Biochemist: A tyrosine sits among hydrophobic and basic side chains on our target, the ribonuclease P protein component from a Gammaproteobacteria bacterium.

The target sequence is: MVAEWSFPRTRKLRKPDEFGRVYRDNQHRVRGQYFTVLAFSRFREVDNNCAGDTIRQSIGVTRLGVVVSKKVSKLAVQRNRIKRLIRESFRHQDFLPKGVDFVVIAKPKASQASNEQLVKELTDLWKKVHRRCATYSSP

The starting 65-residue minibinder is: GLSPAARIARLRRRIRRFIDFLLPDDDETEEDEREKEALVDRALRRMLRSGNEDALYAIVYRLIQ

Predicted complex (target, then binder):
């Protein structure tokens, strides 16, 4: 029996409200020429009635949302190419923290860039956002 | 409470901010500005027709895709 576990796969952000949450509440934003990467660390506030305190717990798996709009390209093939490069770059990151919703948004210039240019920038952006997430989680 | 006109103005601003989030562009032109305002108008009309302000993210997201 082949186990269908998710270790090589990451859950996707699917619902518009999930994108809305990252828009409102992201803690980190890194920008490049072709993409913006946002990070929202998910915490559940748990009401501790015994002491009246609120506790934060990191929850869930890390997820990725991808935005490549028609303003980037009218051609579905081109939008799918860029989406694929984003997802592949994300899968190759060994260091991304747990409990984070990432959103990657393509800018119009991405349509004019080669695969090599896009992958190079994505790699740099993942390194930058990882450093920001590591520093943030160390209160 | 807000007047009806003030509520519409607030909705337009909320819609525009989310559009700016989904469509980042360092080199925005006057045509790009006009296109974004047209999207705001379309999203607002759909929200008012539906009567559901909680659908803002869904409506805008679908229009951009």
């Amino acid at each position: 029996m082949v186990a269908e576990w998710s270790f090589p796969r990451t859950r996707k952000l699917r619902k518009p409200d999930e994108f809305g949450r990252v828009y409102r509440d992201n803690q980190h934003r890194v920008r490049g020429q072709y993409f913006t990467v946002l990070a929202f660390s998910r915490f559940r506030e748990v009401d501790n009635n015994c002491a009246g305190d609120t506790i934060r717990q990191s929850i869930g798996v890390t997820r990725l949302g991808v935005v490549v709009s028609k303003k980037v390209s009218k051609l579905a093939v081109q939008r799918n190419r860029i989406k694929r490069l984003i997802r592949e770059s994300f899968r190759h990151q060994d260091f991304l923290p747990k409990g984070v919703d990432f959103v990657v948004i393509a800018k119009p210039k991405a349509s004019q860039a080669s695969n090599e240019q896009l992958v190079k920038e994505l790699t740099d952006l993942w390194k930058k956002v990882h450093r920001r997430c590591a520093t943030y989680s160390s209160p | 409470g807000l007047s009806p006109a003030a509520r519409i103005a607030r909705l337009r601003r909320r819609i525009r901010r989310f559009i700016d989030f989904l469509l980042p562009d360092d080199d925005e032109t006057e045509e790009d500005e006009r296109e974004k305002e047209a999207l705001v108008d379309r999203a607002l009309r759909r929200m008012l027709r539906s009567g559901n302000e909680d659908a803002l993210y869904a409506i805008v997201y679908r229009l951009i895709q």

Structural biologist: Every structure and binding effect here comes from computation rather than measurement. Each mutant is compared with the reference, the best design so far.

Biochemist: In the binder, loop residue P24 rests on target I105 and K107, while third-helix Y61 meets P16 and F19, and I64 grazes S69 and K70. Which way does binding move with P24E/Y61F/I64V?

Structural biologist: Upward, in the prediction, so this becomes the reference. E24 forms a salt bridge with target R31, hydrogen-bonds to T36 and touches I105, while binder D25 gains contact with target K71. F61 and V64 keep their predecessors' partners. The polar contacts may help, but no substitution can be credited alone.

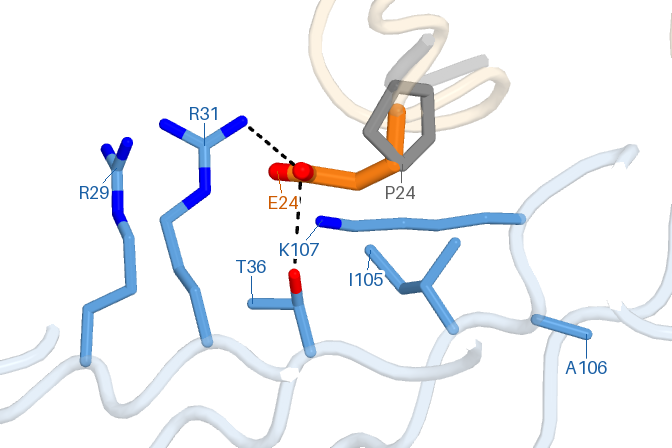
P24E near target R31, T36, I105 and K107, with the old side chain gray, the new one orange and target residues blue. The close-ups each come from a single predicted structure, whose polar contacts are dashed; some don't hold up in repeat predictions, and the text doesn't count them.

Biochemist: First-helix F18 lies against target G20 and Y23. Is binding preserved, improved or reduced following F18V?

Structural biologist: Sharply reduced, as modelled, with no reliable pose. Valine probably cannot reach across Y23 as the ring does.

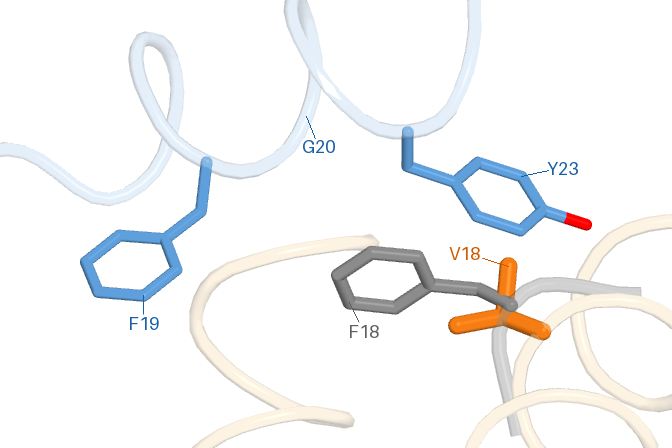
F18V beside target F19, G20 and Y23.

Biochemist: True or false: F18M, replacing that same ring, would favor binding.

Structural biologist: False; predicted binding weakens. Methionine still touches target Y23, but binder L22 loses target V67 and E24 loses T36. Despite gains elsewhere, binder K36 also nears the like-charged target K71. A flexible chain may seat the helix less well.

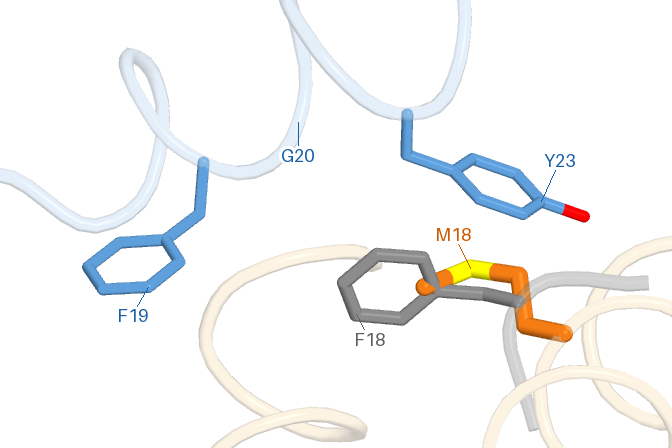
F18M beside target F19, G20 and Y23.

Biochemist: Binder F21 nestles against target Y23, L38 and I105, L22 meets V67, and D26 pairs with R31 and K107. How does F21V/L22V/D26T look?

Structural biologist: Very poor; computed binding falls steeply, and placement is uncertain. Shorter hydrophobic side chains and the lost charge could each contribute.

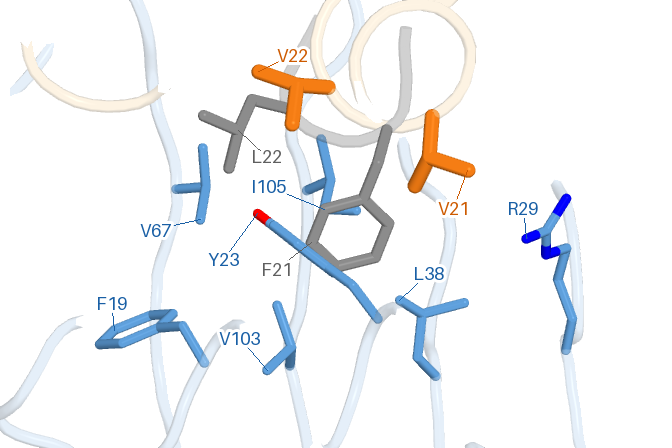
F21V and L22V near target Y23, L38, V67 and I105.

Biochemist: Binder E24 contacts target R31, T36 and I105. Where does E24Q take binding?

Structural biologist: Upward, by prediction, and Q24 joins the reference. The R31 salt bridge goes, while the T36 hydrogen bond and I105 packing stay. A neutral amide may be cheaper to withdraw from water beside isoleucine.

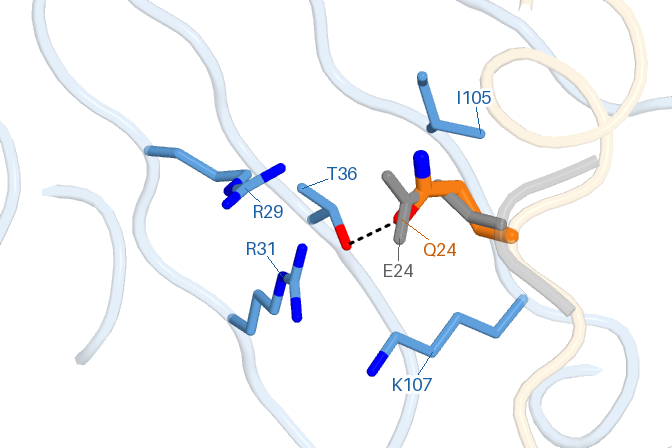
E24Q near target R31, T36 and I105.

Biochemist: Second-helix E35 pairs with target K71. Third-helix Y57 covers target P16, G20, Y23 and R24, hydrogen-bonding to the last, and F61 meets P16 and F19. Does E35Y/Y57F/F61W preserve, improve or reduce binding?

Structural biologist: It greatly reduces predicted binding. All three still touch the target, but that salt bridge and hydrogen bond disappear, as does binder L22's contact with target V67. Lost polar pairing or tryptophan's bulk could be responsible.

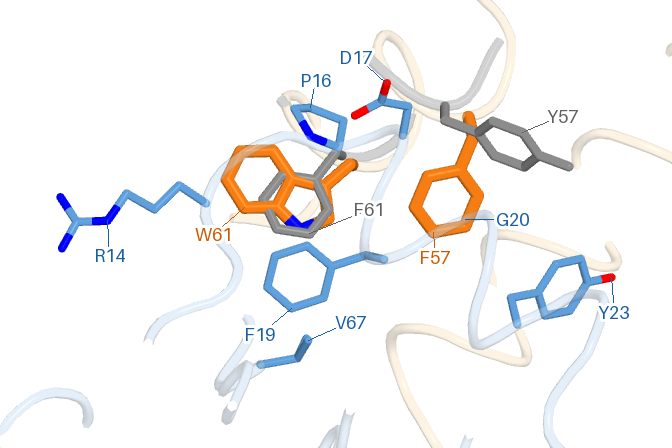
Y57F and F61W near target P16, F19, G20 and Y23.

Biochemist: Binder F18 touches target Y23, Q24 engages T36 and I105, and terminal Q65 skims V66 through K70. True or false: F18V/Q24Y/Q65L would help binding.

Structural biologist: False; expected binding is far weaker, with no dependable pose. F18V was damaging alone, so the other two are hard to judge.

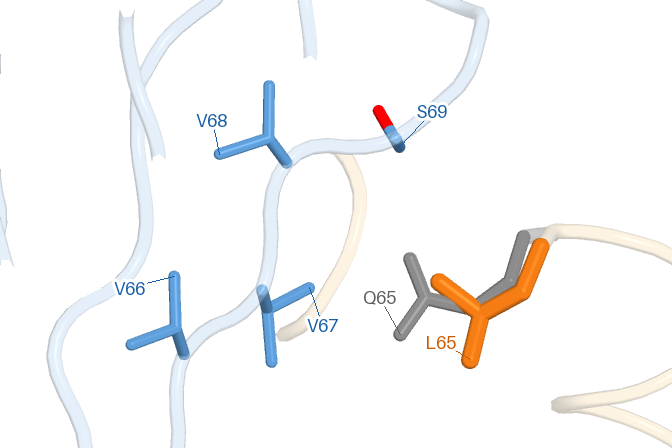
Q65L laid onto the reference pose, near target V66, V67, V68 and S69.

Biochemist: Binder Y57 hydrogen-bonds to target R24. How does Y57F look by itself?

Structural biologist: Poor; modelled binding deteriorates. The ring retains target P16, G20, Y23 and R24 as neighbors, which points to the missing hydroxyl and its hydrogen bond.

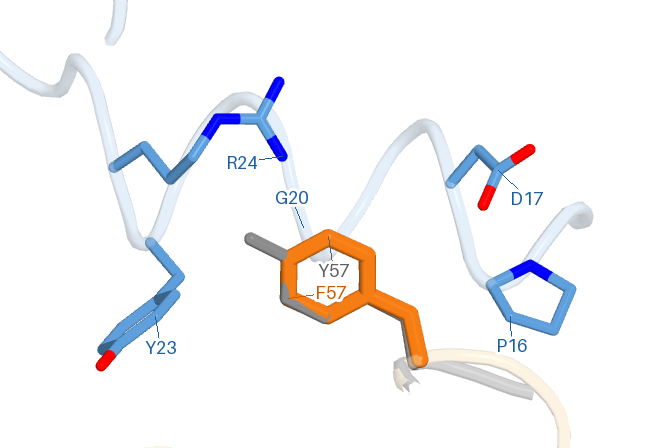
Y57F among target P16, G20, Y23 and R24.

Biochemist: Binder Y57 and F61 flank target P16, and V64 makes a backbone-to-backbone hydrogen bond with target K70. Which direction does binding take with Y57L/F61W/V64I?

Structural biologist: Steeply downward in the prediction, with no trustworthy pose. Losing tyrosine's ring and hydroxyl is a plausible cause, though the two enlarged side chains might also crowd the interface.

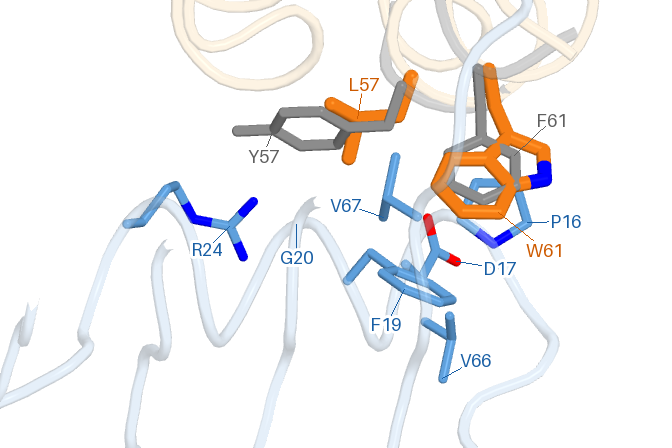
Y57L and F61W near target P16, F19, G20 and R24.

Biochemist: Loop residue D26 forms a salt bridge with target K107. Is binding preserved, improved or reduced after D26G?

Structural biologist: Reduced, as computed. Glycine makes no lasting target contact. It removes an attraction to this basic patch and may loosen the loop.

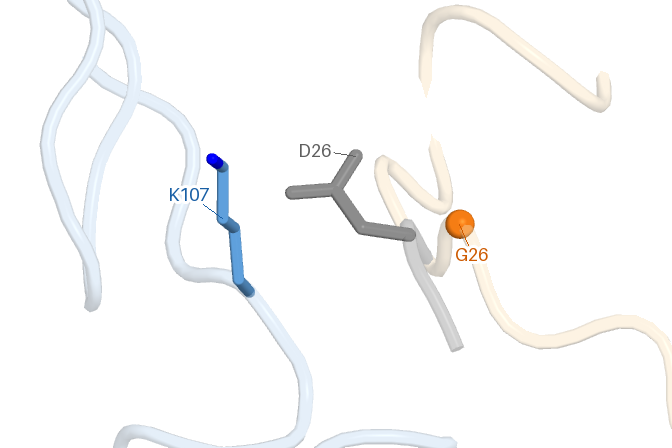
D26G beside target K107.

Biochemist: Binder F18, Y57 and F61 together cover target P16, F19, G20, Y23 and R24. True or false: F18M/Y57F/F61M would favor binding.

Structural biologist: False; it is predicted to disfavor binding strongly, leaving the pose unresolved. F18M and Y57F each hurt alone and may account for this.

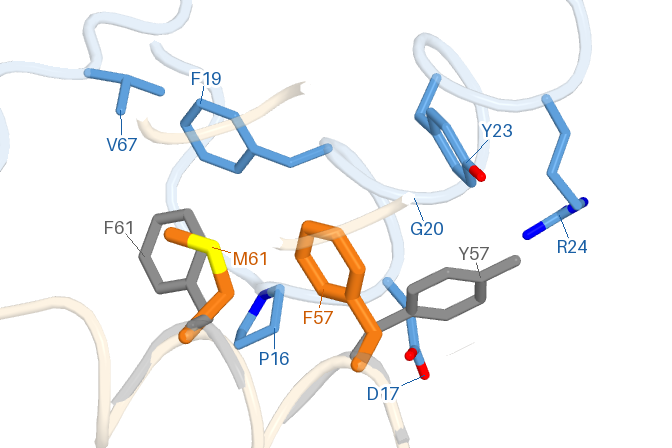
Y57F and F61M laid onto the reference pose, near target P16, F19, Y23 and R24.

Biochemist: Binder F21 sits among target Y23, L38 and I105. How does F21H look for binding?

Structural biologist: Very poor in the model, with no convincing placement. Histidine is aromatic, but probably too polar for this hydrophobic patch.

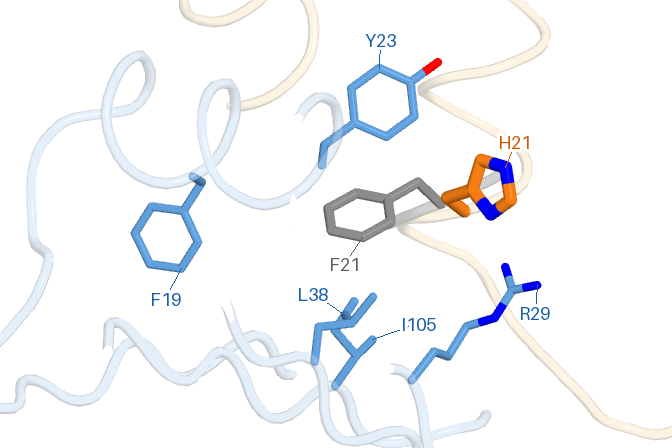
F21H laid onto the reference pose, near target Y23, L38 and I105.

Biochemist: Loop residue D25 touches target P108 and forms a salt bridge with K71. Which way does D25W move binding?

Structural biologist: Far downward, as predicted. Tryptophan touches both residues but cannot pair with the lysine's charge, suggesting that charge matters more here than bulk.

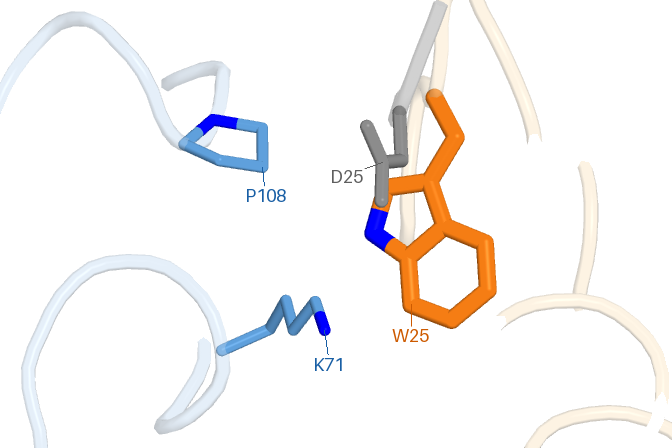
D25W beside target K71 and P108.

Biochemist: Binder F61 leans on target P16 and F19. Is binding preserved, improved or reduced with F61M alone?

Structural biologist: Improved, by computation, so M61 enters the reference. It keeps both partners, although binder E35 loses its salt bridge to target K71 and Y57 stops packing against R24. The contacts don't explain the gain; perhaps methionine fits more easily. The earlier triple mutant concealed this benefit.

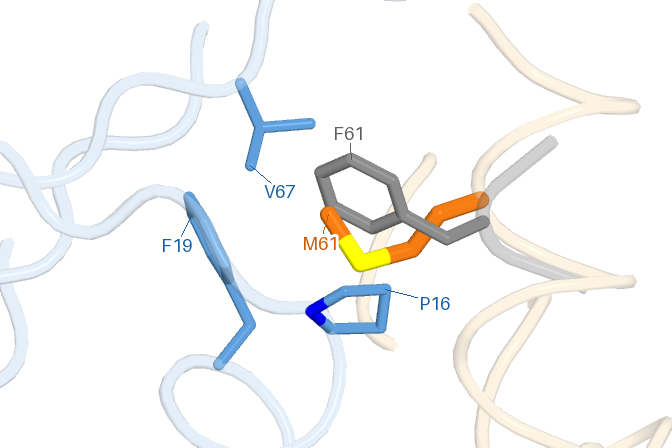
F61M near target P16, F19 and V67.

Biochemist: Binder Y57 still hydrogen-bonds to target R24. True or false: Y57F would favor binding in this reference.

Structural biologist: False; predicted binding now drops sharply. F57 touches target P16, G20, Y23 and R24, and binder D32 gains packing against target K71. That apparently cannot replace the hydrogen bond.

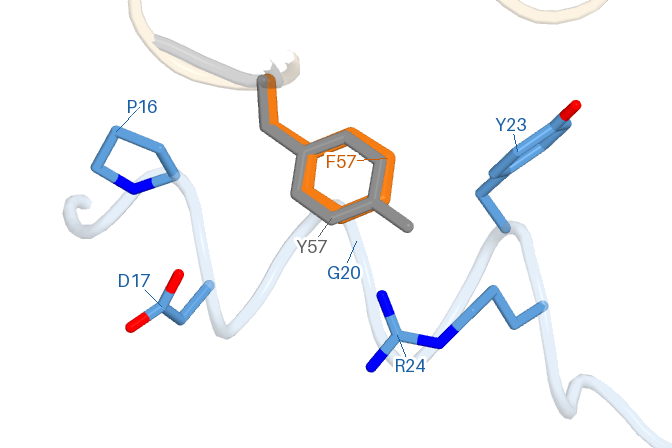
Y57F near target P16, G20, Y23 and R24.

Biochemist: Binder L23 rests on target K71, second-helix V40 has no consistent target partner, and Y57 holds that hydrogen bond. How does L23M/V40A/Y57F look?

Structural biologist: Very poor; expected binding is much weaker. M23 keeps K71, A40 remains without a partner, and F57 packs without the hydrogen bond. Y57F could explain the loss by itself.

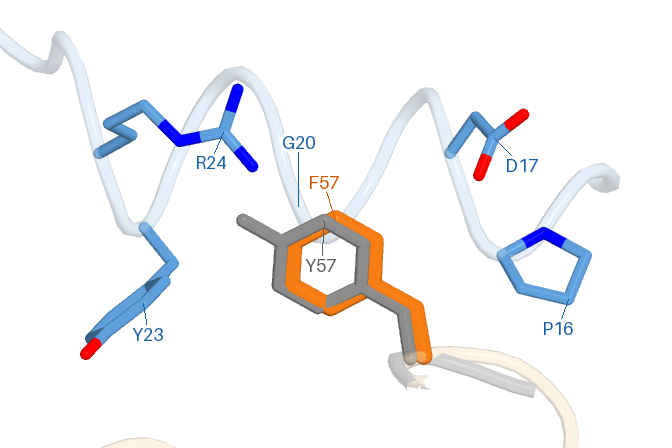
Y57F beside target P16, G20, Y23 and R24.

Biochemist: Binder Q65 only brushes target V66, V67, V68, K70 and R79. Where does binding go with Q65S?

Structural biologist: Steeply downward, as modelled, with no reliable pose. Such light contacts don't explain so large an effect.

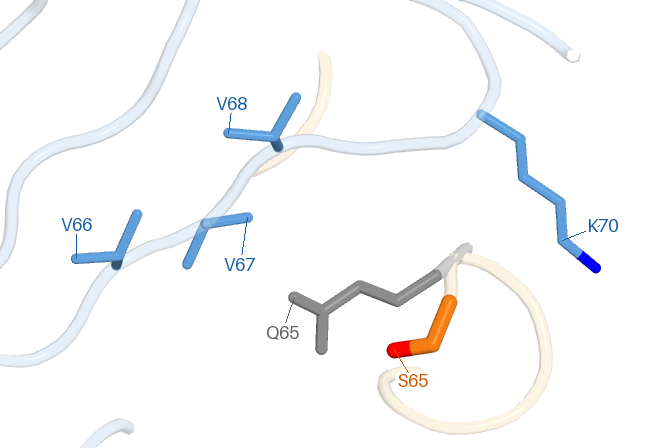
Q65S laid onto the reference pose, near target V66, V67, V68 and K70.

Biochemist: Which design comes out best?

Structural biologist: The one carrying P24Q/Y61M/I64V, predicted to bind far better than the start, with a confidently modelled interface.

Its sequence is: GLSPAARIARLRRRIRRFIDFLLQDDDETEEDEREKEALVDRALRRMLRSGNEDALYAIVMRLVQ

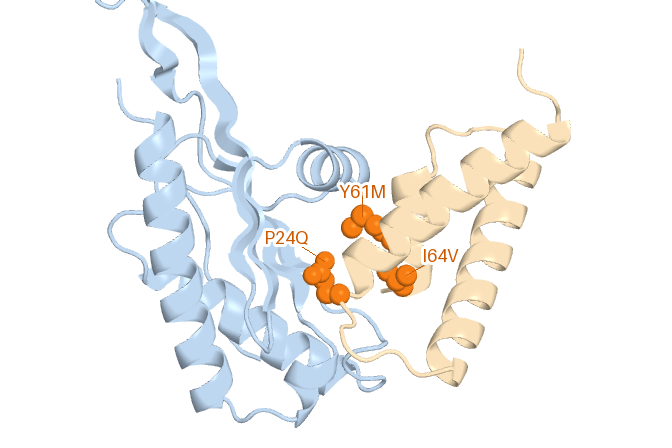
The final complex, with the target pale blue, the binder pale orange and the side chains changed by P24Q/Y61M/I64V as orange spheres.

Biochemist: What does this target want from a binder?

Structural biologist: The predictions favor a hydrophobic first helix, with phenylalanines at binder positions 18 and 21 against target Y23, the latter also reaching L38 and I105. Binder L22 covers target V67. On the third helix, they favor tyrosine at 57 for its hydrogen bond to target R24, and methionine over phenylalanine at 61, against P16 and F19. Binder V64 bonds to target K70 through its backbone, though valine's own benefit is never isolated.

In the loop, they favor neutral, polar glutamine at 24 beside target T36, followed by acids facing the target's basic residues: D25 for K71, and D26 for R31 and K107. Binder D27 and D32 pair with target K109 and K71, but are never varied.

They argue against replacing the ring at 18, making 21 polar, removing the hydroxyl at 57, giving up the acids at 25 or 26, and shortening Q65 to serine.